The target is a bacterial CoA-binding domain-containing protein.

Target sequence: MDLKEIMQYDNFVVAGDTLNEEKYAYKIKHELIDNGYKVYSVGKELKSLNDIEEEVDILDLCINPPAGLKLLKENKKKFKGVIIQPGAGSEEITKFLDENNYNYMDGCLLVGIRLYPKNVTKMYKK

Starting nanobody sequence: QVQLQESGGGLVQAGGSLRLSCAASAADIRFAYMGWYRQAPGKERAAAAAALRNGRNDAADSVKGRFTISRDNAKNTVYLQMNSLKPEDTAVYYCAALALGPNDYEYWGQGTQVTVSS

Modelled complex:
């Protein structure tokens, strides 16, 4: 699984602090929205991946590794893939993902958004 | 403060090659997502051309196979090797670092002009 494949999906879950402007989770959420993706936020907003009623495609782990592992172990949603942001991974997380047959990669969604942009942004905004 | 300094831009004929350099100071680039971005004339935003982390190269479709990003850790420098240049590659090229940490932001160089003539 690579960034190009990930950016073909529309429904993203960002796990992390999406309310603090100084956090990467906040920046990722807003760049996804600005680029026409649907985003659900878990951690500071929703408390569990299972609180999302809608279909999801990609889980972005942008949270400390113990918290990310807890979210994964509690998860009942079916993700097409998991992207692990720098600093969000651990051996325990990759072991869990491997044992449960997840598709995953280490990467950064900001890089994906910017390498493979949709053709729809900032058309009518100041 | 992290500082990025680009060099190696200039005027080149179509089909030619250039190598851009990005020297970093005040930060160790080994652990950052390093990338090259370009802003073509008349475009509102720079688009990513290539990115590098942990030896993995990613490139935009428009430059794949022609541009290669690499790193020299001893010099704390990132390179963009540009081959088979086309007029549509004309742009200001920026080096950028996505820093890692709780308060980290993007760091950008000042840019270097690349002009590809017919």
């Amino acid at each position: 699984m690579d960034l190009k494949e990930i950016m073909q999906y529309d429904n993203f879950v960002v796990a992390g602090d999406t309310l603090n402007e100084e956090k990467y989770a906040y920046k990722i959420k807003h760049e996804l929205i600005d680029n026409g993706y649907k985003v659900y936020s878990v951690g500071k907003e929703l408390k569990s991946l299972n609180d999302i009623e809608e279909e999801v495609d990609i889980l972005d782990l942008c949270i400390n590794p113990p918290a990310g592992l807890k979210l994964l172990k509690e998860n009942k949603k079916k993700f097409k893939g998991v992207i692990i942001q720098p600093g969000a991974g651990s051996e325990e997380i990759t072991k869990f993902l491997d044992e449960n047959n997840y598709n995953y990669m280490d990467g950064c969604l900001l890089v994906g958004i910017r390498l493979y942009p949709k053709n729809v942004t900032k058309m009518y905004k100041k | 403060q992290v500082q990025l300094q680009e060099s190696g831009g200039g005027l080149v004929q179509a089909g030619g090659s250039l190598r851009l350099s990005c020297a970093a100071s005040a930060a160790d680039i080994r652990f950052a997502y390093m990338g090259w971005y370009r802003q073509a004339p008349g475009k509102e935003r720079a688009a990513a051309a290539a990115a590098l982390r942990n030896g993995r190269n990613d490139a935009a479709d428009s430059v794949k196979g022609r541009f290669t990003i690499s790193r020299d850790n001893a010099k704390n420098t990132v390179y963009l090797q540009m081959n088979s240049l086309k007029p549509e590659d004309t742009a200001v090229y920026y080096c950028a670092a996505l820093a890692l940490g709780p308060n980290d932001y993007e760091y950008w160089g000042q840019g270097t002009q690349v002009t590809v003539s017919s």

Every structure and every effect on binding described here is computed, not measured in an experiment.

The first variant is Y33R, in the binder's CDR1 (numbering runs sequentially along each chain). The tyrosine rests against target P86, G107, C108 and V111. The complex with Y33R is predicted to be looser than with the starting design, which remains the running best. The variant cannot be placed reliably on the target, but a charged arginine is probably a poor substitute for an aromatic ring on this largely nonpolar patch.

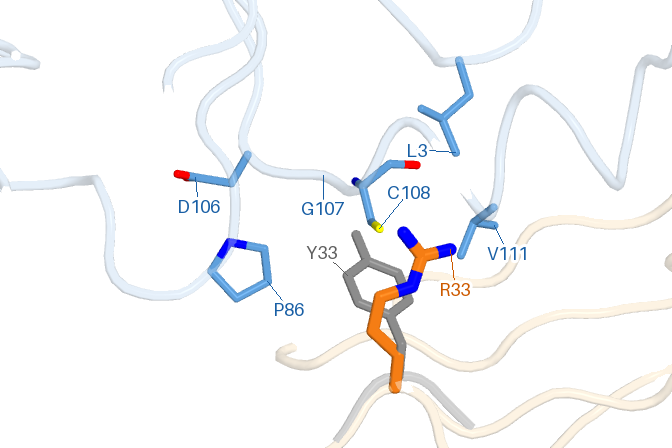
Y33R laid onto the earlier pose, with the old side chain gray, the new one orange, and target residues including P86, C108 and V111 blue. Each close-up shows one of several predicted models, with close polar atoms joined by dashes; only those that persist from model to model count as bonds in the text.

E106K reverses a charge in CDR3, where the glutamate forms salt bridges with target K27 and R114. After E106K, the binder is expected to hold the target more loosely than the running best does. No dependable pose emerges. A lysine would presumably be repelled by the same positive residues that attract the glutamate.

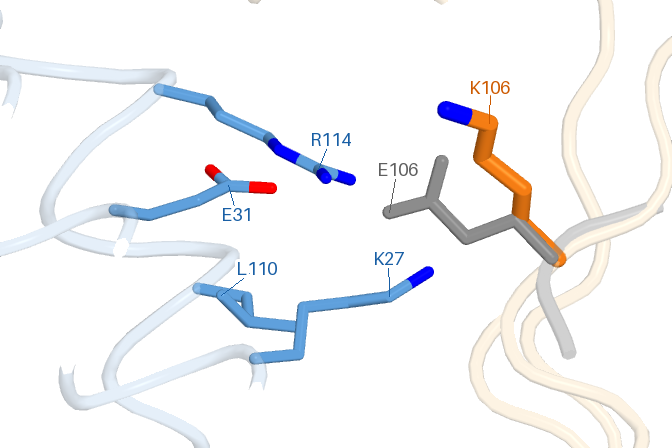
E106K laid onto the earlier pose, beside target K27, E31, L110 and R114.

L100R/E106D changes two CDR3 residues: the leucine lying against target P86 and the glutamate paired with target K27 and R114. What the pair produces is weaker predicted binding. The new contacts are uncertain. Arginine may suit the proline less well, or the shorter aspartate may struggle to reach its partners, and this variant cannot separate the two.

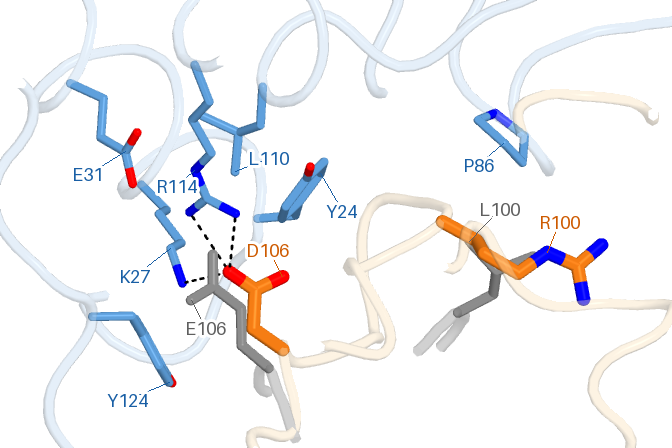
L100R/E106D, with target residues including K27, P86 and R114.

A50P replaces a CDR2 alanine that only grazes target L115. Following A50P, modelled binding is reduced. There is no trustworthy pose to inspect, but proline restricts the backbone and removes an amide hydrogen, so it may distort the strand it sits in.

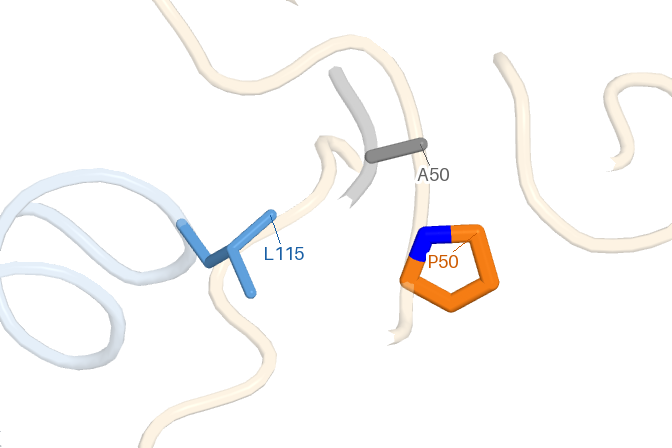
A50P laid onto the earlier pose, next to target L115.

D104Y/E106W puts two aromatic residues into CDR3. Binder D104 has no stable contact, while E106 holds the salt bridges to target K27 and R114. Once both substitutions are made, the binder is expected to grip more loosely than the running best. Its placement is unresolved. Losing the salt bridges is a plausible cause, though the tyrosine may contribute.

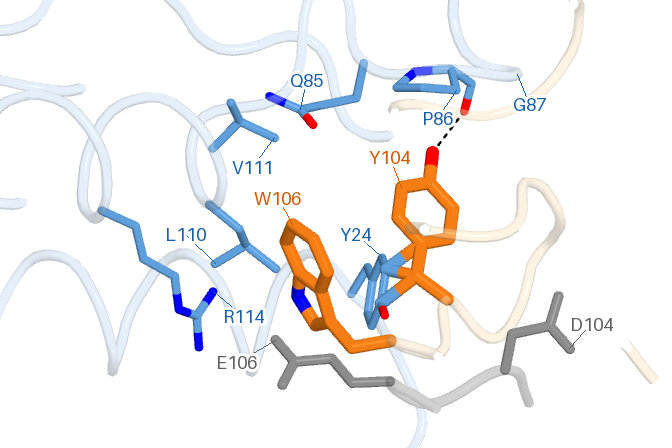
D104Y/E106W, with target residues including Y24, P86 and R114.

D58E adds one methylene to a CDR2 aspartate that leans on target L3. Compared with the running best, it is predicted to enhance affinity. The glutamate lies against target L115 and hydrogen bonds to Y116, probably thanks to its longer reach. Nearby, binder A47 takes over from A48 against target R114 and L115. Binder A99 also meets target Y24, while binder A59 loses its backbone bond to target Y116. D58E is carried forward.

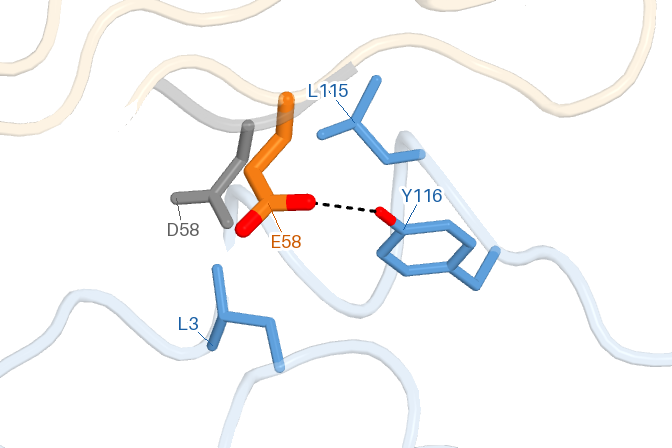
D58E, with target L3, L115 and Y116.

L98W enlarges a CDR3 leucine that lightly brushes target Y24, L110, V111 and R114. The resulting complex is predicted to be far looser than with the running best. No clear binding arrangement is found. The leucine's light contacts might suggest spare room, but there is probably too little for a rigid indole.

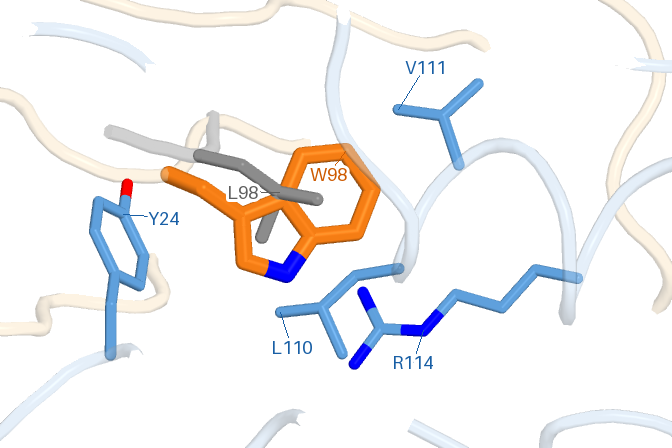
L98W, with target Y24, L110, V111 and R114.

D104A trims the CDR3 aspartate that has no lasting contact with the target. After D104A, the binder is expected to hold on far more tightly than the running best does. The alanine settles against target K23, Y24 and K27, and its backbone hydrogen bonds to target K27 and the backbone of E22. Aspartate, with its carboxylate close to the main chain, may have kept the loop from lying this way. D104A joins D58E in the running best.

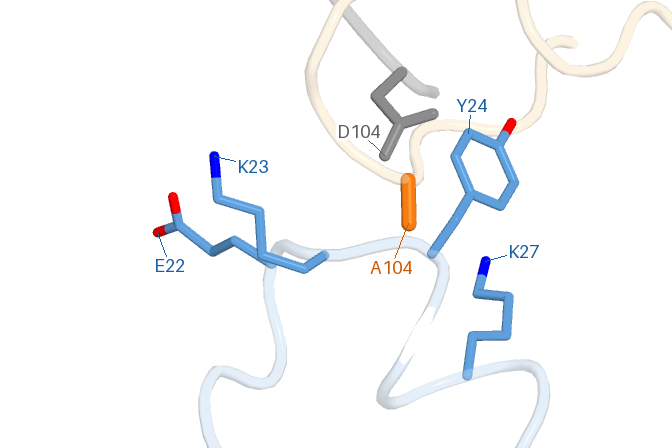
D104A, with the old binder laid onto the new pose beside target E22, K23, Y24 and K27.

Y33W/L98R alters the CDR1 tyrosine that covers target P86, G107, C108 and V111, along with the CDR3 leucine skimming target Y24, L110, V111 and R114. The result is much weaker predicted binding. Without a reliable pose, the cause is conjecture: tryptophan may crowd its patch, or arginine may bring a positive charge too near target R114.

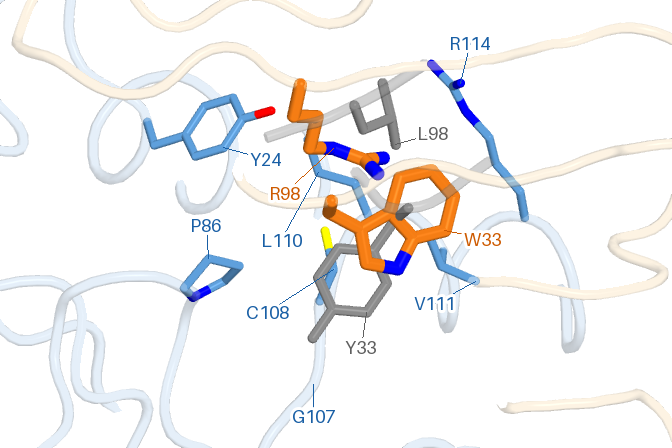
Y33W/L98R, with target residues including Y24, P86, V111 and R114.

P102Y/A104Q changes two CDR3 residues. The proline just reaches target K23, and the alanine lies along target E22, K23, Y24 and K27. Following these substitutions, computed binding is reduced. Yet the glutamine keeps most of the alanine's contacts and adds a bond to the backbone of target E21. The tyrosine meets target C62, I63 and G87 and forms hydrogen bonds to the target's backbone. These contacts do not explain the loss.

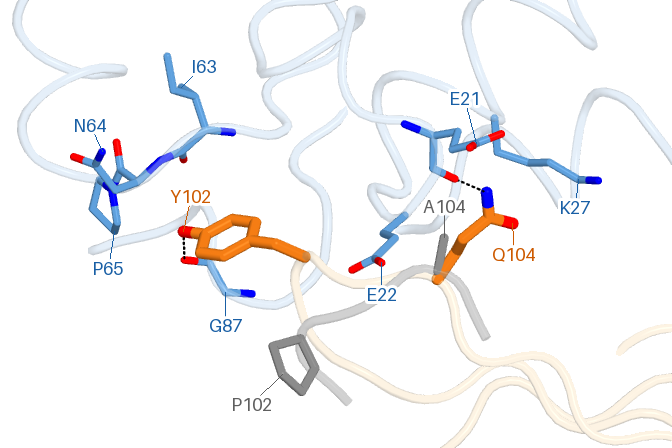
P102Y/A104Q, with target residues including E21, E22, I63, N64 and G87.

R56K/L98Y replaces a CDR2 arginine in glancing contact with target M1 and D2, plus the CDR3 leucine near target Y24, L110, V111 and R114. With both in place, the binder is expected to grip more loosely than the running best. The lysine finds no stable partner, while the new tyrosine presses on target C108 and V111. Binder Y33 gains a bond to the backbone of target G107, and binder L52 reaches target V111. The added contacts leave the decline unexplained, and either substitution could be responsible.

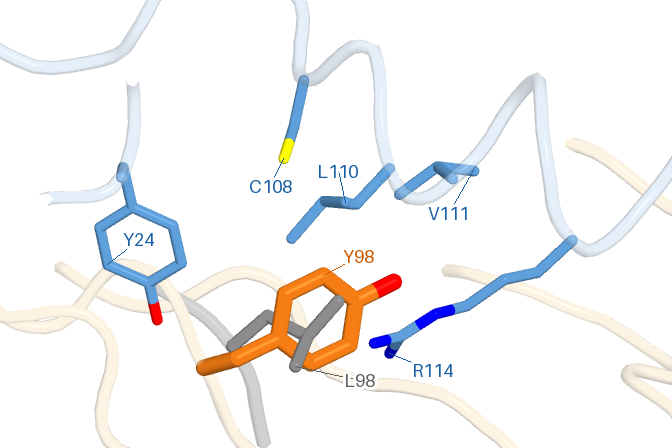
The L98Y substitution, with target Y24, C108, L110, V111 and R114.

A99T changes a CDR3 alanine whose backbone hydrogen bonds to target Y24. It is predicted to preserve affinity, and the running best stays as it is. Threonine makes the same bond, although binder Y33 loses touch with target G107. A main-chain contact can probably tolerate this modest change of side chain.

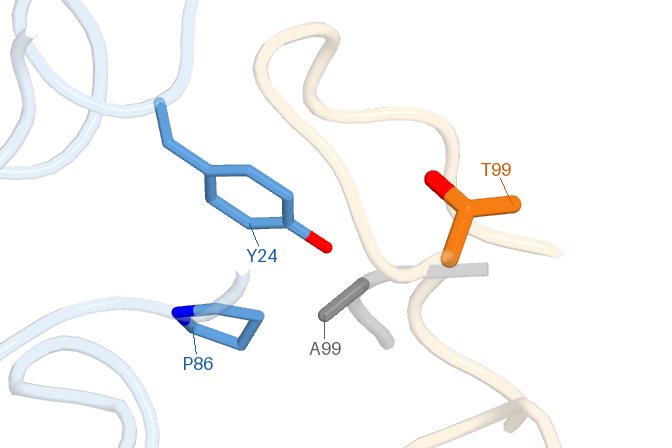
A99T, with target Y24 and P86.

E58W/A99W replaces the CDR2 glutamate that engages target L115 and Y116 and the CDR3 alanine bonded to target Y24. This complex is predicted to be much looser than with the running best. The binder has no well-defined position. Losing the glutamate's hydrogen bond could be costly, as could fitting in either bulky ring.

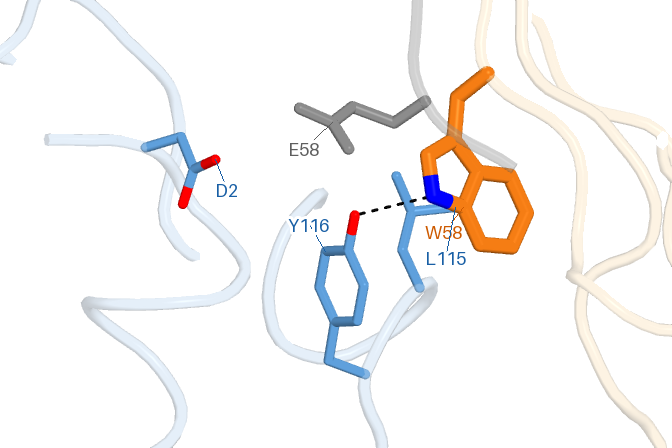
The E58W substitution, with target D2, L115 and Y116.

A32G/R53E changes a CDR1 alanine with no persistent contact and a CDR2 arginine that rests on target P86. Afterward, the binder is expected to hold on more tightly than the running best does. The glycine just grazes target P86, and the glutamate has no regular partner. Binder Y33 leaves target P86, G107 and C108 and, along with framework residue Y37, gains a hydrogen bond to target R114. Binder A50 also meets target V111. The benefit may come from this resettling, though neither substitution can be credited alone. Both are carried forward.

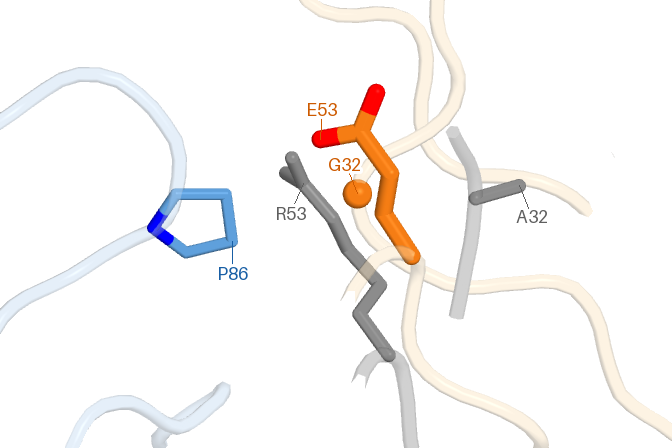
A32G/R53E, with target P86.

L98M swaps the CDR3 leucine, now resting against target Y24, for an unbranched side chain of similar size. What it produces is essentially unaltered predicted binding, so the running best keeps leucine. Methionine touches target Y24 and L110, and CDR3 gains hydrogen bonds to target K23 and Y24. Meanwhile, binder Y33, L52 and N54 lose contacts with target R114, C108 and D106, respectively. The gains and losses may cancel.

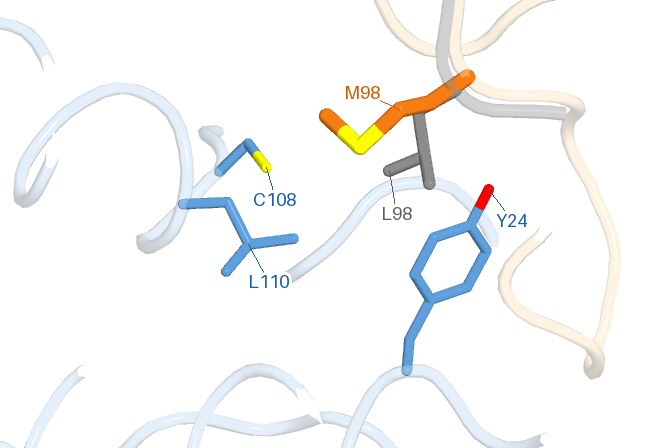
L98M, with target Y24, C108 and L110.

L98I replaces the same leucine on target Y24 with its isomer. Following L98I, modelled binding is greatly reduced. Isoleucine still touches target Y24, but binder Y33 loses its bond to target R114, and binder N103 lets go of target E22. Branching next to the backbone may shift the loop, although the contacts only partly account for so large a drop.

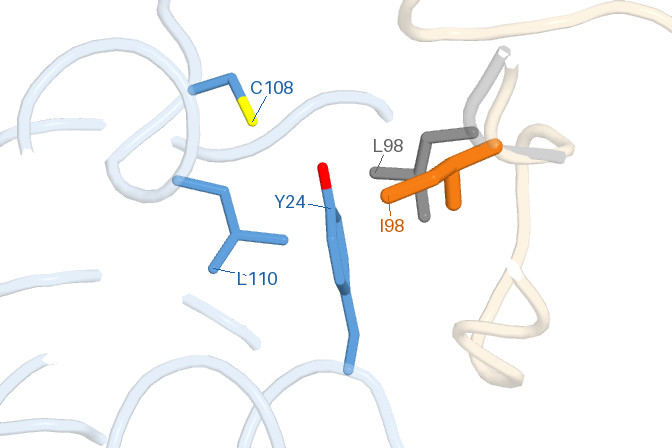
L98I, with target Y24, C108 and L110.

P102A removes the ring from a CDR3 proline whose backbone now hydrogen bonds to target K23. Once it is made, the binder is expected to grip about as tightly as the running best. Alanine keeps the bond, suggesting that the ring is not essential. The substitution is not carried forward.

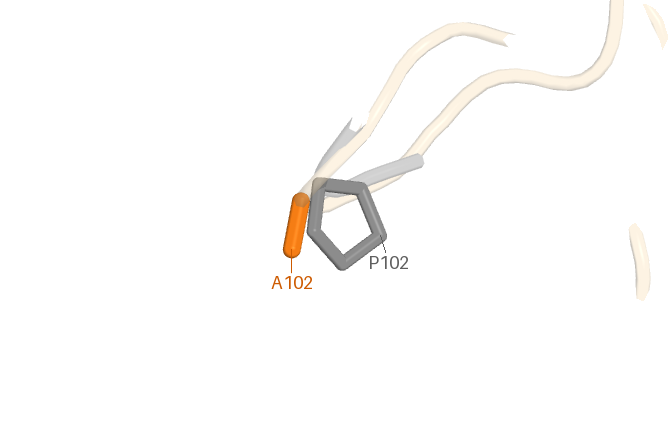
P102A, with no target residue close enough to be drawn.

L98M/A104E changes two CDR3 residues that both lie against target Y24, the alanine also bonding backbone to backbone with target E22. Compared with the running best, the pair is predicted to enhance affinity. Methionine contacts target Y24, P86 and C108. Glutamate lies along target K23 and Y24, forming a salt bridge with the lysine and a hydrogen bond to the tyrosine's backbone. The backbones of binder A99 and Y105 gain bonds to target Y24, while binder L52, N54 and P102 give up contacts.

Since L98M alone changes little, the gain probably depends on A104E, perhaps with help from the methionine. It also suggests that the original aspartate was limited by its geometry more than its charge. Both substitutions are kept.

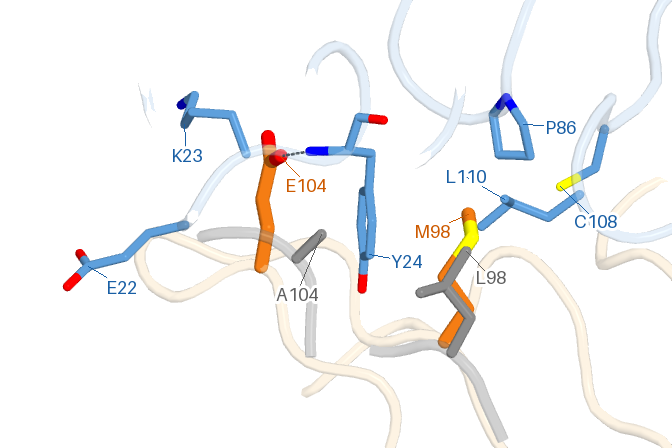
L98M/A104E, with target residues including K23, Y24, P86 and C108.

The best design overall is A32G/R53E/D58E/L98M/D104E relative to the start. It is predicted to bind far more tightly than the starting nanobody, and its interface is modelled with confidence.

Final sequence: QVQLQESGGGLVQAGGSLRLSCAASAADIRFGYMGWYRQAPGKERAAAAAALENGRNEAADSVKGRFTISRDNAKNTVYLQMNSLKPEDTAVYYCAAMALGPNEYEYWGQGTQVTVSS

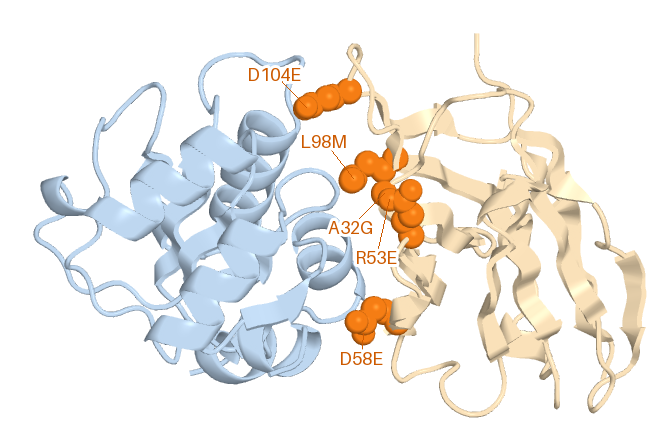
The whole final complex, with the target pale blue, the binder pale orange and the side chains that differ from the start as orange spheres.

The predictions favor a binder that meets this target's positive residues with acidic side chains. Binder E106 pairs with target R114, binder E104 with target K23, and binder D61 with target K4. Reach appears to matter, since glutamate does better than aspartate at binder position 58, where it bonds to target Y116. At position 104, alanine already gives a large predicted gain over aspartate, apparently by letting CDR3 lie along target E22 to K27.

Among these charges, the predictions favor aromatic and nonpolar side chains that fit closely. Binder Y33 and Y37 offer hydrogen bonds to target R114, the small A47 and A50 sit against the target helix bearing V111 and L115, and binder L100 covers target P86. Binder position 98 does best with leucine or methionine beside target Y24, which also bonds to the CDR3 backbone.

The predictions argue against tryptophan or isoleucine at binder position 98, arginine at 33, proline at 50 and lysine at 106. Every variant that replaces binder E106 fares worse, as does the one with tryptophans at 58 and 99, though paired substitutions leave the blame uncertain. Extra contacts alone are no guarantee, and here the predicted gains come from modest changes in length, charge and loop fit rather than from larger rings.